Editing an antibody Fv against a DUF3906 domain-containing protein

The target is a DUF3906 domain-containing protein from Bacillaceae: MNTYRIQMNCGQIAYLCDFFSQYEDEQIQTVLLSANRVQAVFEAKTPLDIEEAVKHLKQVFQLSKFGPGLYFTIKNM

The starting Fv, with its heavy chain (HC) and light chain (LC) each numbered sequentially, is: VH: EVQLVQSGAEVKKPGASVKVSCKASGYTFIFSFIYWVRQAPGQGLEWIGEIFPLNRSTNFNEKFKSRATLTVDTSTSTAYLELSSLRSEDTAVYYCARDSALHYWGQGTLVTVSS VL: DIQMTQSPSSLSASVGDRVTITCKASQNVNNGLAWFQQKPGKAPKGLIRSATYLQSGVPSRFSGSGSGTDFTLTISSLQPEDFATYYCQQEDGGTITFGQGTKVEIK

Predicted structure:
Amino acid sequence: MNTYRIQMNCGQIAYLCDFFSQYEDEQIQTVLLSANRVQAVFEAKTPLDIEEAVKHLKQVFQLSKFGPGLYFTIKNM
Amino acid sequence: EVQLVQSGAEVKKPGASVKVSCKASGYTFIFSFIYWVRQAPGQGLEWIGEIFPLNRSTNFNEKFKSRATLTVDTSTSTAYLELSSLRSEDTAVYYCARDSALHYWGQGTLVTVSS
Amino acid sequence: DIQMTQSPSSLSASVGDRVTITCKASQNVNNGLAWFQQKPGKAPKGLIRSATYLQSGVPSRFSGSGSGTDFTLTISSLQPEDFATYYCQQEDGGTITFGQGTKVEIK
């Protein structure tokens, strides 16, 4: 089990805050730690390595009802 | 059900301050932005600023930055806007709103500034 | 400071008309553009986010188009409940700015 700090950036960051604040699936759990107008930081707990964790987070958000219309980035801190 | 319930109407004199409250319910208060927007009579919408309750990060419209203070009380799930050095042009309905795309709005608080 | 300019400021239309409202940003806001409807005495209601994406529960007669600096809200067949004031709003990065509003009145 790995713990990562994940930074997300988006001009409409509130969508990512709403989705990832207490998100959980079979692969990853995220908790929102902080946010400002364009950036949010999350703690992620997952058995995935960092590259797979970032890819998974991008995929689950893109498949949500908000993902297709947003330009965002997700990266390890 | 998400609800934002604001404090009642206020009448103030020029130079005074006003503090408007916004009590939130139906969601986890600390994980969503609270936005403040005002509307003068017969006019459009004007963004004042926002606060993120978890870390109290704020961002302001430069027009208001010197006179506006945004705070929260997480124990009561309440956000506050304080606007100082009031002028007659500050007469407006003040709204709080929550989350992405400003989906949930309070009922508004009329602040009247007159001599 | 990003300015949002709406056109027209007001319009008169009949039920069934196709209505278009435009919004121009003073600089590129990508697709960070939303549209709101407001009726007298009520808080605004979100219609469209990210320039083209309909909010939940909004009728399909509403549509948004554009990117960058030029955006359009279209109501394909105006209904009685659509007489209201419409605002565009940018949210792409550091600030939020609203257009001045477009009042849609019954002819």

Every structure and every effect on binding described here is computed rather than measured, and rests on how a predictive model judges the interface.

The first variant carries HC F31Y, HC N55L and LC G93F, and predicted binding is greatly reduced. In the parent, here the starting design, HC F31 lies against target S21, Q22 and L32, while HC N55 rests on target S34 and hydrogen-bonds to the A35 backbone. Leucine cannot make that side-chain bond, and phenylalanine adds bulk where LC G93 grazes the target. The variant has no reliably modelled pose, so these explanations are inferences.

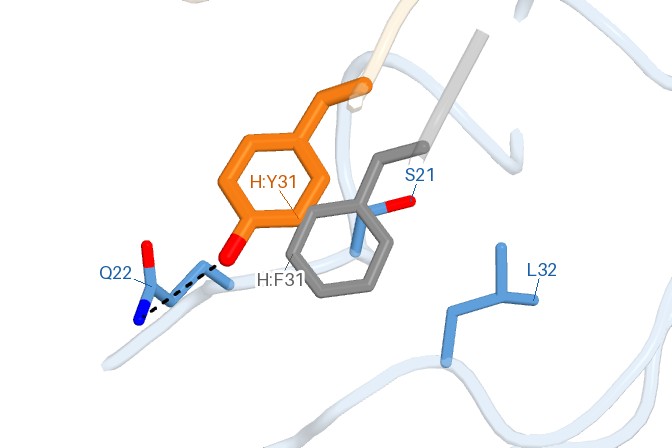
HC F31Y is shown with the old side chain in gray, the new one in orange, and target S21, Q22 and L32 in blue. Only one of the repeated predictions is pictured each time, with dashes for its possible hydrogen bonds; a bond that most other predictions lack is treated as absent in the text.

Pairing HC S32F with LC S50A gives a large predicted loss. HC S32 just reaches target D18, and LC S50 sits against target G69. A phenyl ring may crowd the acidic side chain, and alanine removes a hydroxyl beside the target loop, but the new contacts are too uncertain to separate these effects.

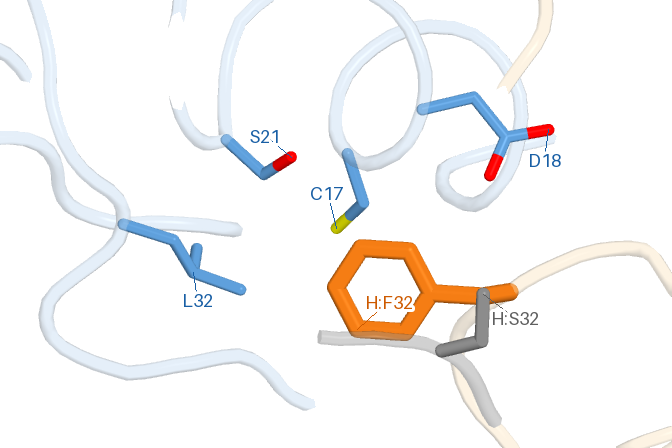
HC S32F is shown with target C17, D18, S21 and L32.

With LC S50F and LC Y53A, the Fv is expected to be a much weaker binder. Both original residues meet the same target loop, the serine at G69 and the tyrosine at P68 and G69. The edits effectively move an aromatic ring from one position to the other, which may spoil the fit, although no dependable structure confirms this.

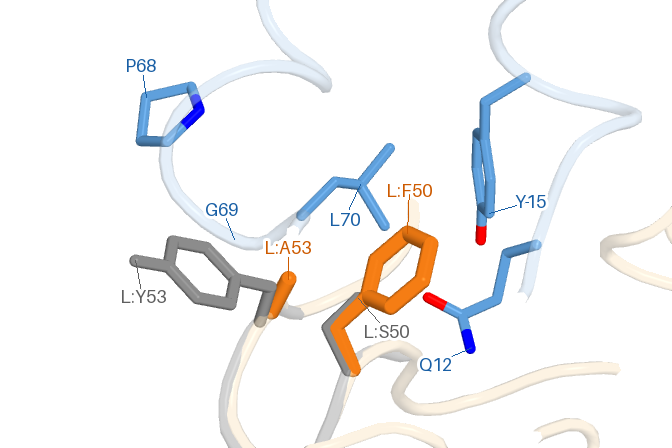
LC S50F and Y53A are overlaid on the parent's pose, with target Q12, Y15, P68, G69 and L70.

The next variant combines HC F33Y, HC F52N and LC T95P, and predicted affinity falls sharply. In the parent, HC F33 covers target I13, A14, A35 and N36, and HC F52 covers target L32 and A35. Making both residues more polar plausibly suits this largely nonpolar patch poorly. Proline could also reshape the LC loop near target R37. The variant's own pose is unresolved.

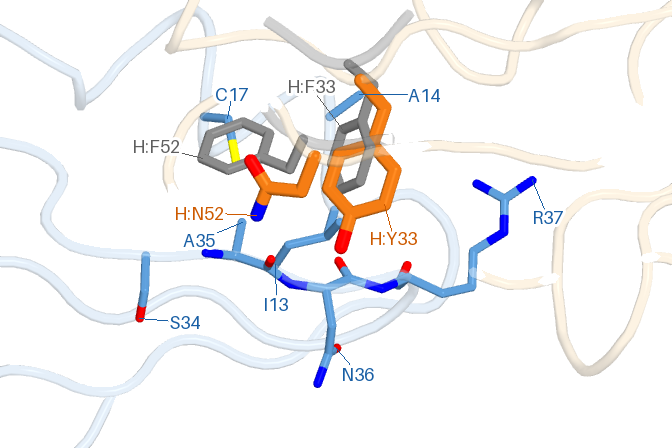
HC F33Y and F52N are overlaid on the parent's pose, with target I13, A14, C17, S34, A35, N36 and R37.

HC F33Y together with LC D92H is far inferior by the score. LC D92 only brushes target G11 and Q12, whereas HC F33 is well surrounded. Both variants with HC Y33 lack a reliable pose, suggesting that its hydroxyl is hard to accommodate, though neither tests that edit alone.

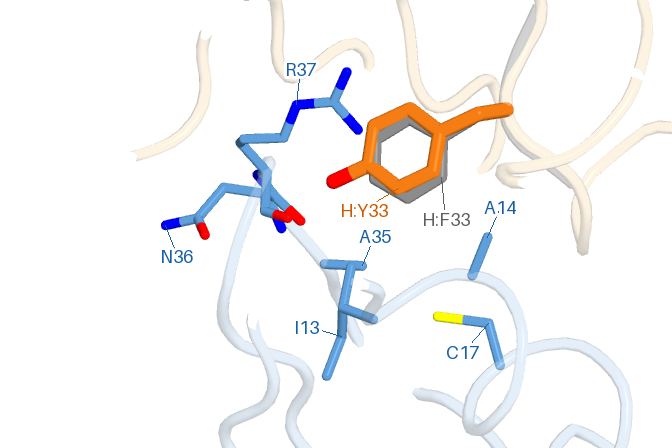
HC F33Y is overlaid on the parent's pose, with target I13, A14, C17, A35, N36 and R37.

Introducing HC F31W, HC A101V and LC Y53N reduces predicted binding. Tryptophan enlarges the ring that meets target S21, Q22 and L32, valine adds branching near target Y15, and asparagine removes the ring lying on target P68 and G69. Either crowding or lost packing could be responsible, and the modelled complex is too uncertain to decide.

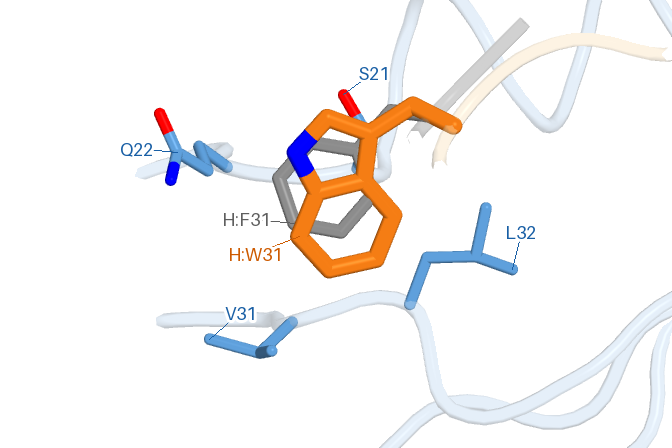
HC F31W is shown with target S21, Q22, V31 and L32.

HC F31K and HC N55Y bring a large predicted loss. Lysine puts a flexible, charged chain where a flat ring meets target L32, and tyrosine replaces the small amide that bonds to the target A35 backbone. Neither seems a natural substitute, but where the new side chains settle is unknown.

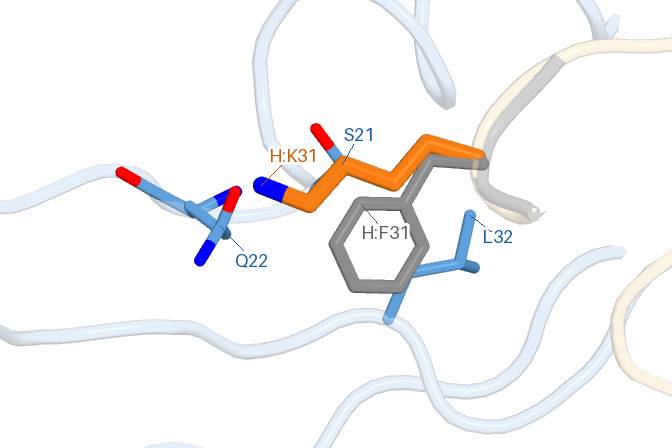
HC F31K is overlaid on the parent's pose, with target S21, Q22 and L32.

A variant with HC N55D, LC E91D and LC G94L is expected to be a weaker binder. Aspartate keeps the shape of HC N55 but lacks its side-chain hydrogen-bond donor. LC E91D shortens an acid that forms a salt bridge with target R37, and LC G94L adds bulk beside that arginine. Without a trustworthy pose, the loss cannot be assigned to one edit.

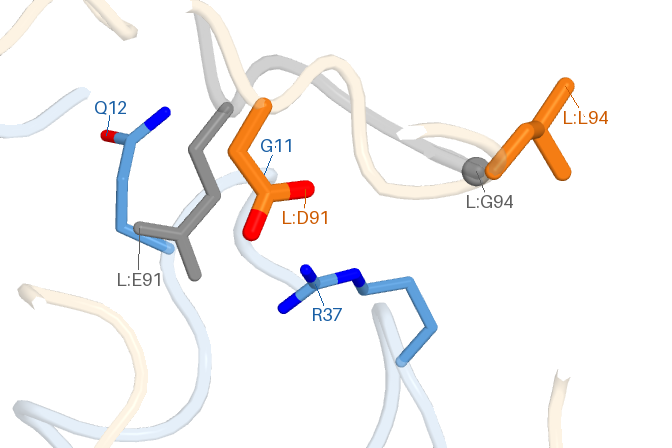
LC E91D and G94L are overlaid on the parent's pose, with target G11, Q12 and R37.

When HC F33W, HC F52L and LC R49D are combined, predicted affinity falls steeply. LC R49, although a framework residue, lies against target Y15 and F66 and hydrogen-bonds to the target backbone at K65 and F66. Aspartate has neither its reach nor its donors. The HC edits also resize both residues around target A35, so several causes are possible, and no clear pose distinguishes them.

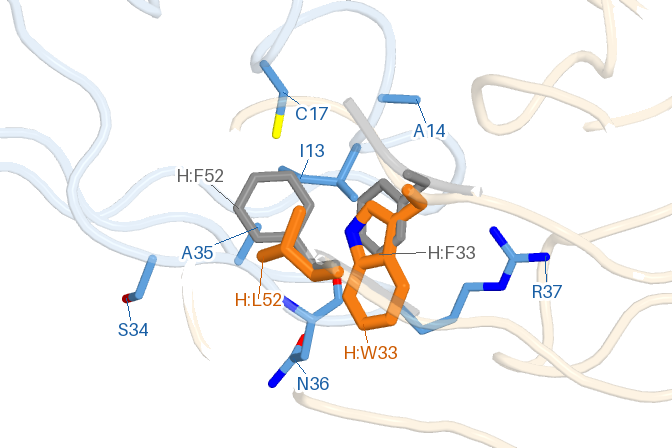
HC F33W and F52L are overlaid on the parent's pose, with target I13, A14, C17, S34, A35, N36 and R37.

The edits HC E50Q, LC D92A and LC T95S greatly reduce predicted binding. HC E50 forms a salt bridge with target R37, which neutral glutamine cannot preserve. The two LC residues make only glancing contact, so the missing bridge is a reasonable suspect. However, LC D92A also removes a negative charge, and the variant cannot be placed reliably.

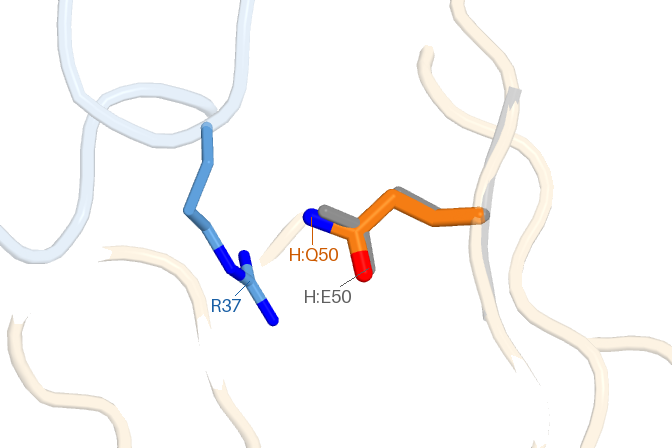
HC E50Q is overlaid on the parent's pose, with target R37.

Combining HC E50D, HC F52L and LC G93S gives a large predicted gain. The shorter HC D50 keeps both the packing and the salt bridge with target R37. HC L52 stays on target A35 but leaves L32, which HC L54 now picks up, while LC S93 only skims target V38. Elsewhere, HC S57 gains a hydrogen bond to the target A35 backbone and HC A101 meets target F66. In exchange, HC S100 loses its packing on target A14 and Y15, as does LC S50 on target G69. The smaller HC side chains may let their loop settle better along the target strand, though the credit belongs to the combination. This variant becomes the parent.

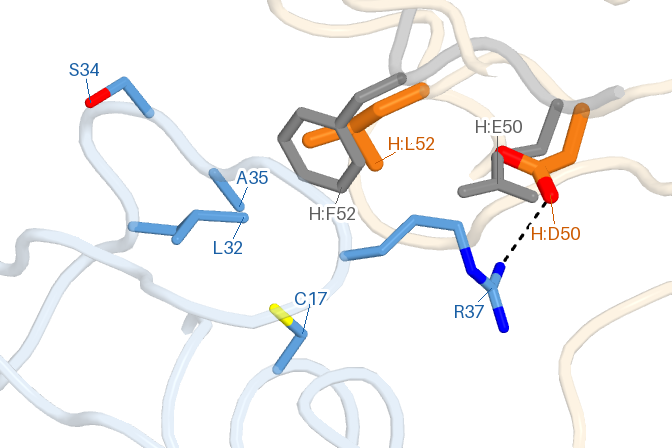
HC F52L and E50D are shown with target C17, L32, S34, A35 and R37.

On this parent, HC D99G, LC Q55E and the reversion LC S93G improve predicted binding. Glycine gives up the packing of HC D99 on target A14, but neighboring HC S100 regains target A14 and Y15 and adds a backbone hydrogen bond to target D18. HC D99 lies near that acid in the starting design, so relief of charge repulsion may contribute. LC G93 makes a backbone-to-backbone hydrogen bond with target G11, while the packing of HC A101 on target F66 and LC N30 on target Y71 is lost. LC position 55 has no consistent target contact before or after, leaving its role unexplained. All three edits are carried forward.

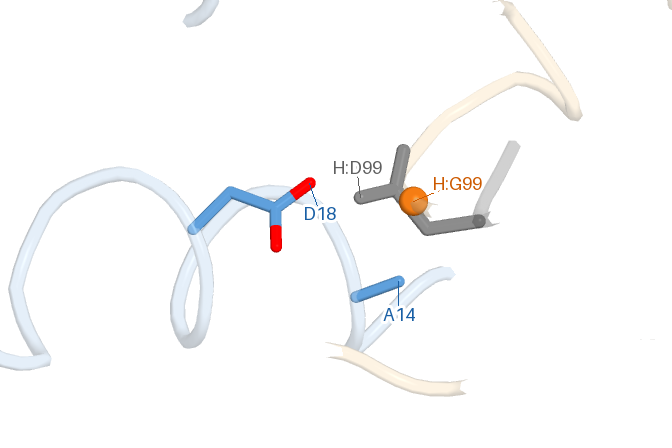
HC D99G is shown with target A14 and D18.

With LC G32A and LC E91D, predicted affinity rises. LC D91 keeps the salt bridge with target R37 and the backbone hydrogen bond to target Q12, although it no longer packs against Q12. LC A32, like the glycine, only grazes that glutamine, and HC F33 gains contact with target R37. A better fit around the arginine is possible, but these small shifts do not fully explain the gain. LC E91D also appears in an earlier losing variant, a reminder that a combination says little about any one member. The parent takes on both edits.

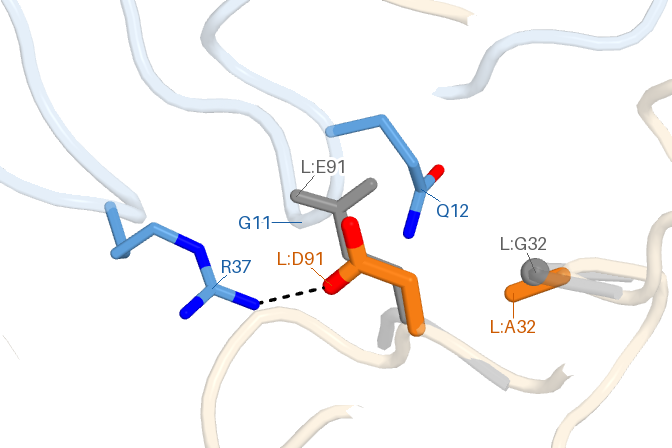
LC E91D and G32A are shown with target G11, Q12 and R37.

HC L52I and LC Y53A leave predicted binding essentially unchanged. Isoleucine meets target A35 as leucine does. LC A53 gives up target P68 and G69 and contacts F66 instead. LC R49 loses its hydrogen bonds to the target backbone at K65 and F66, and LC N31 trades its bond to target G69 for packing. New contacts of HC S57 with target N36 and LC N30 with target Y71 may offset these losses. The parent is retained.

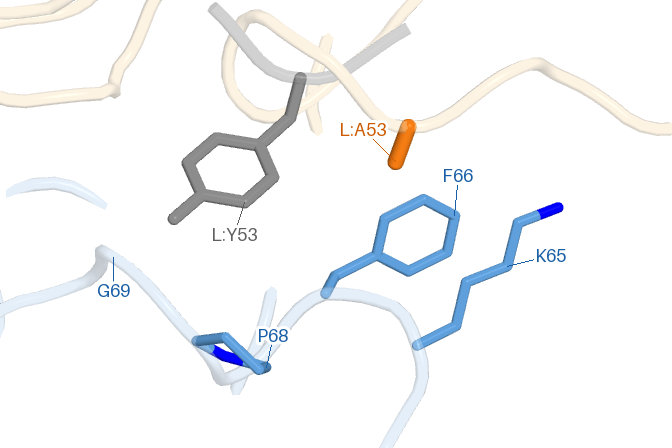
LC Y53A is shown with target K65, F66, P68 and G69.

The variant bearing HC D50E, HC N55D and LC D91G is far inferior by the score. Glycine removes the LC acid that pairs with target R37, and glutamate lengthens the HC acid again. HC N55D places a negative charge where the amide bonds to the target A35 backbone. No reliable pose emerges, but every replacement of HC N55 so far accompanies a predicted loss, suggesting that the amide matters.

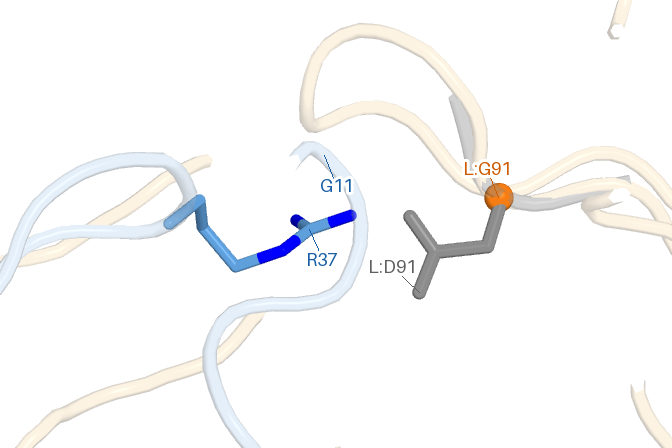
LC D91G is overlaid on the parent's pose, with target G11 and R37.

HC T28S, HC F33I and HC L52F together produce a predicted loss. Serine preserves the threonine's hydrogen bond to target Q22, and HC F52 reaches target C17 and N36 as well as A35. LC G94 also gains a backbone hydrogen bond to target R37. However, where HC F33 fits against target I13, A14, N36 and R37, isoleucine merely brushes A14 and R37. Losing the broad aromatic face is the likeliest cause, and the parent stays.

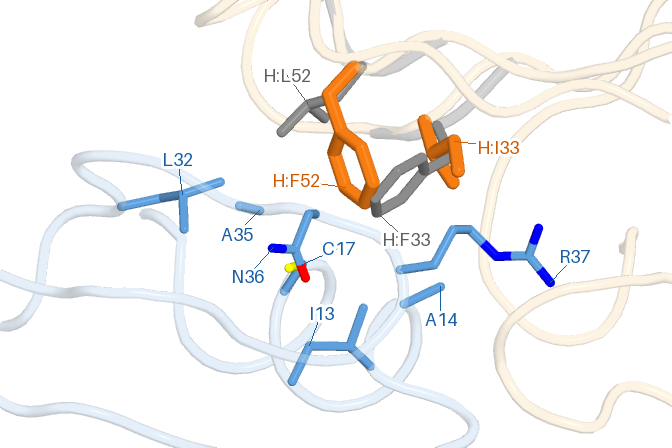
HC F33I and L52F are shown with target I13, A14, C17, L32, A35, N36 and R37.

With HC T28H and HC L52D, the Fv is expected to be a much weaker binder. Histidine may disturb the hydrogen bond to target Q22, and aspartate brings a charge to the nonpolar contact with target A35, where shedding water would be costly. The new contacts cannot be established, but this reading agrees with the earlier loss involving HC F52N.

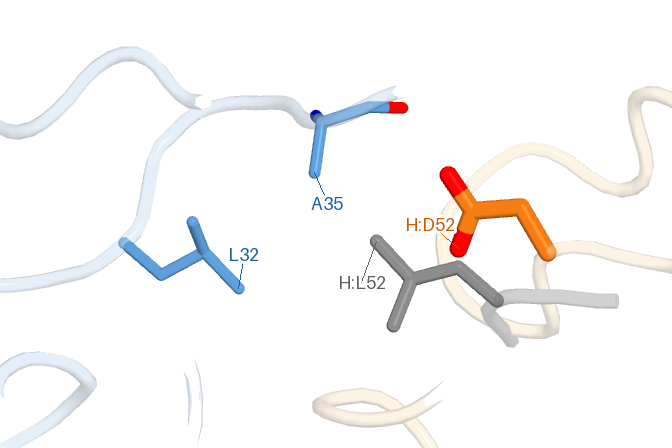
HC L52D is overlaid on the parent's pose, with target L32 and A35.

A variant with LC R49T, LC G93W and LC T95K has reduced predicted binding. LC R49 lies on target Y15 and F66 and bonds to the backbone of K65, F66 and P68, whereas threonine scarcely reaches F66. The LC N31 hydrogen bond and LC S50 packing at target G69 also disappear, and LC K95 brings a positive charge near target R37. LC W93 keeps the backbone bond to target G11 and adds packing on C10, G11 and V38. That and other new packing apparently fail to make up for the lost hydrogen bonds and likely repulsion, and the parent stays.

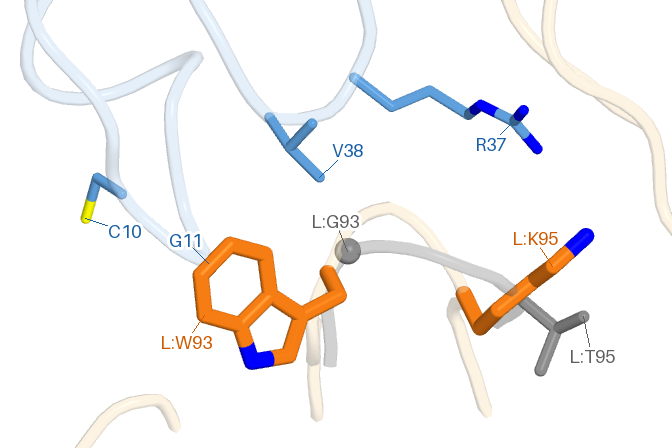
LC G93W and T95K are shown with target C10, G11, R37 and V38.

The best design overall carries HC E50D, F52L and D99G with LC G32A, Q55E and E91D. Its interface is confidently modelled, and its predicted binding is greatly improved over the start.

Its sequence is: VH: EVQLVQSGAEVKKPGASVKVSCKASGYTFIFSFIYWVRQAPGQGLEWIGDILPLNRSTNFNEKFKSRATLTVDTSTSTAYLELSSLRSEDTAVYYCARGSALHYWGQGTLVTVSS VL: DIQMTQSPSSLSASVGDRVTITCKASQNVNNALAWFQQKPGKAPKGLIRSATYLESGVPSRFSGSGSGTDFTLTISSLQPEDFATYYCQQDDGGTITFGQGTKVEIK

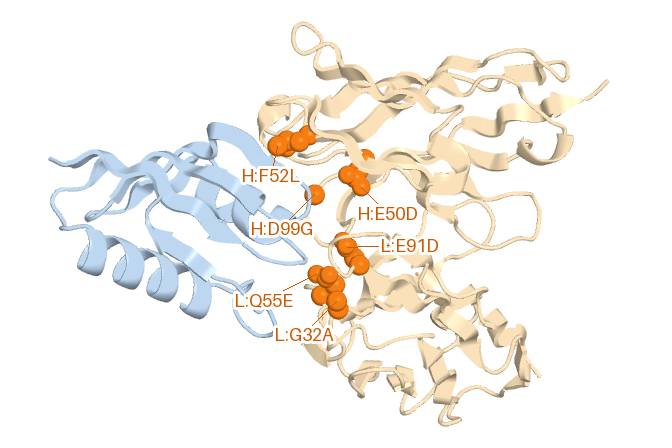
The final complex is shown with the target in pale blue, the binder in pale orange, and side chains that differ from the start as orange spheres.

The predictions favor a binder that surrounds target R37 with acids at HC 50 and LC 91, both aspartate in the best design, supported by packing from HC F33, HC N59 and LC I96. They favor phenylalanine at HC 33 against target I13 and A14, and at HC 31 against target S21, Q22, V31 and L32. Along the target strand from L32 to A35, the preferred arrangement has leucine or isoleucine at HC 52, leucine at HC 54, and HC N55 and S57 bonding to the backbone. Near target D18, it has the small, uncharged HC S32, G99 and S100. The target loop from K65 to G69 is held by hydrogen bonds from LC R49 and N31, while the ring of LC Y53 appears dispensable in at least one setting.

Because the edits come in groups, the cautions are inferences. The predictions argue against neutralizing either acid at target R37 or adding a positive charge nearby, replacing HC F31, F33 or N55, putting a polar residue at HC 52, placing bulky rings at HC 32 or LC 50, and shortening LC R49.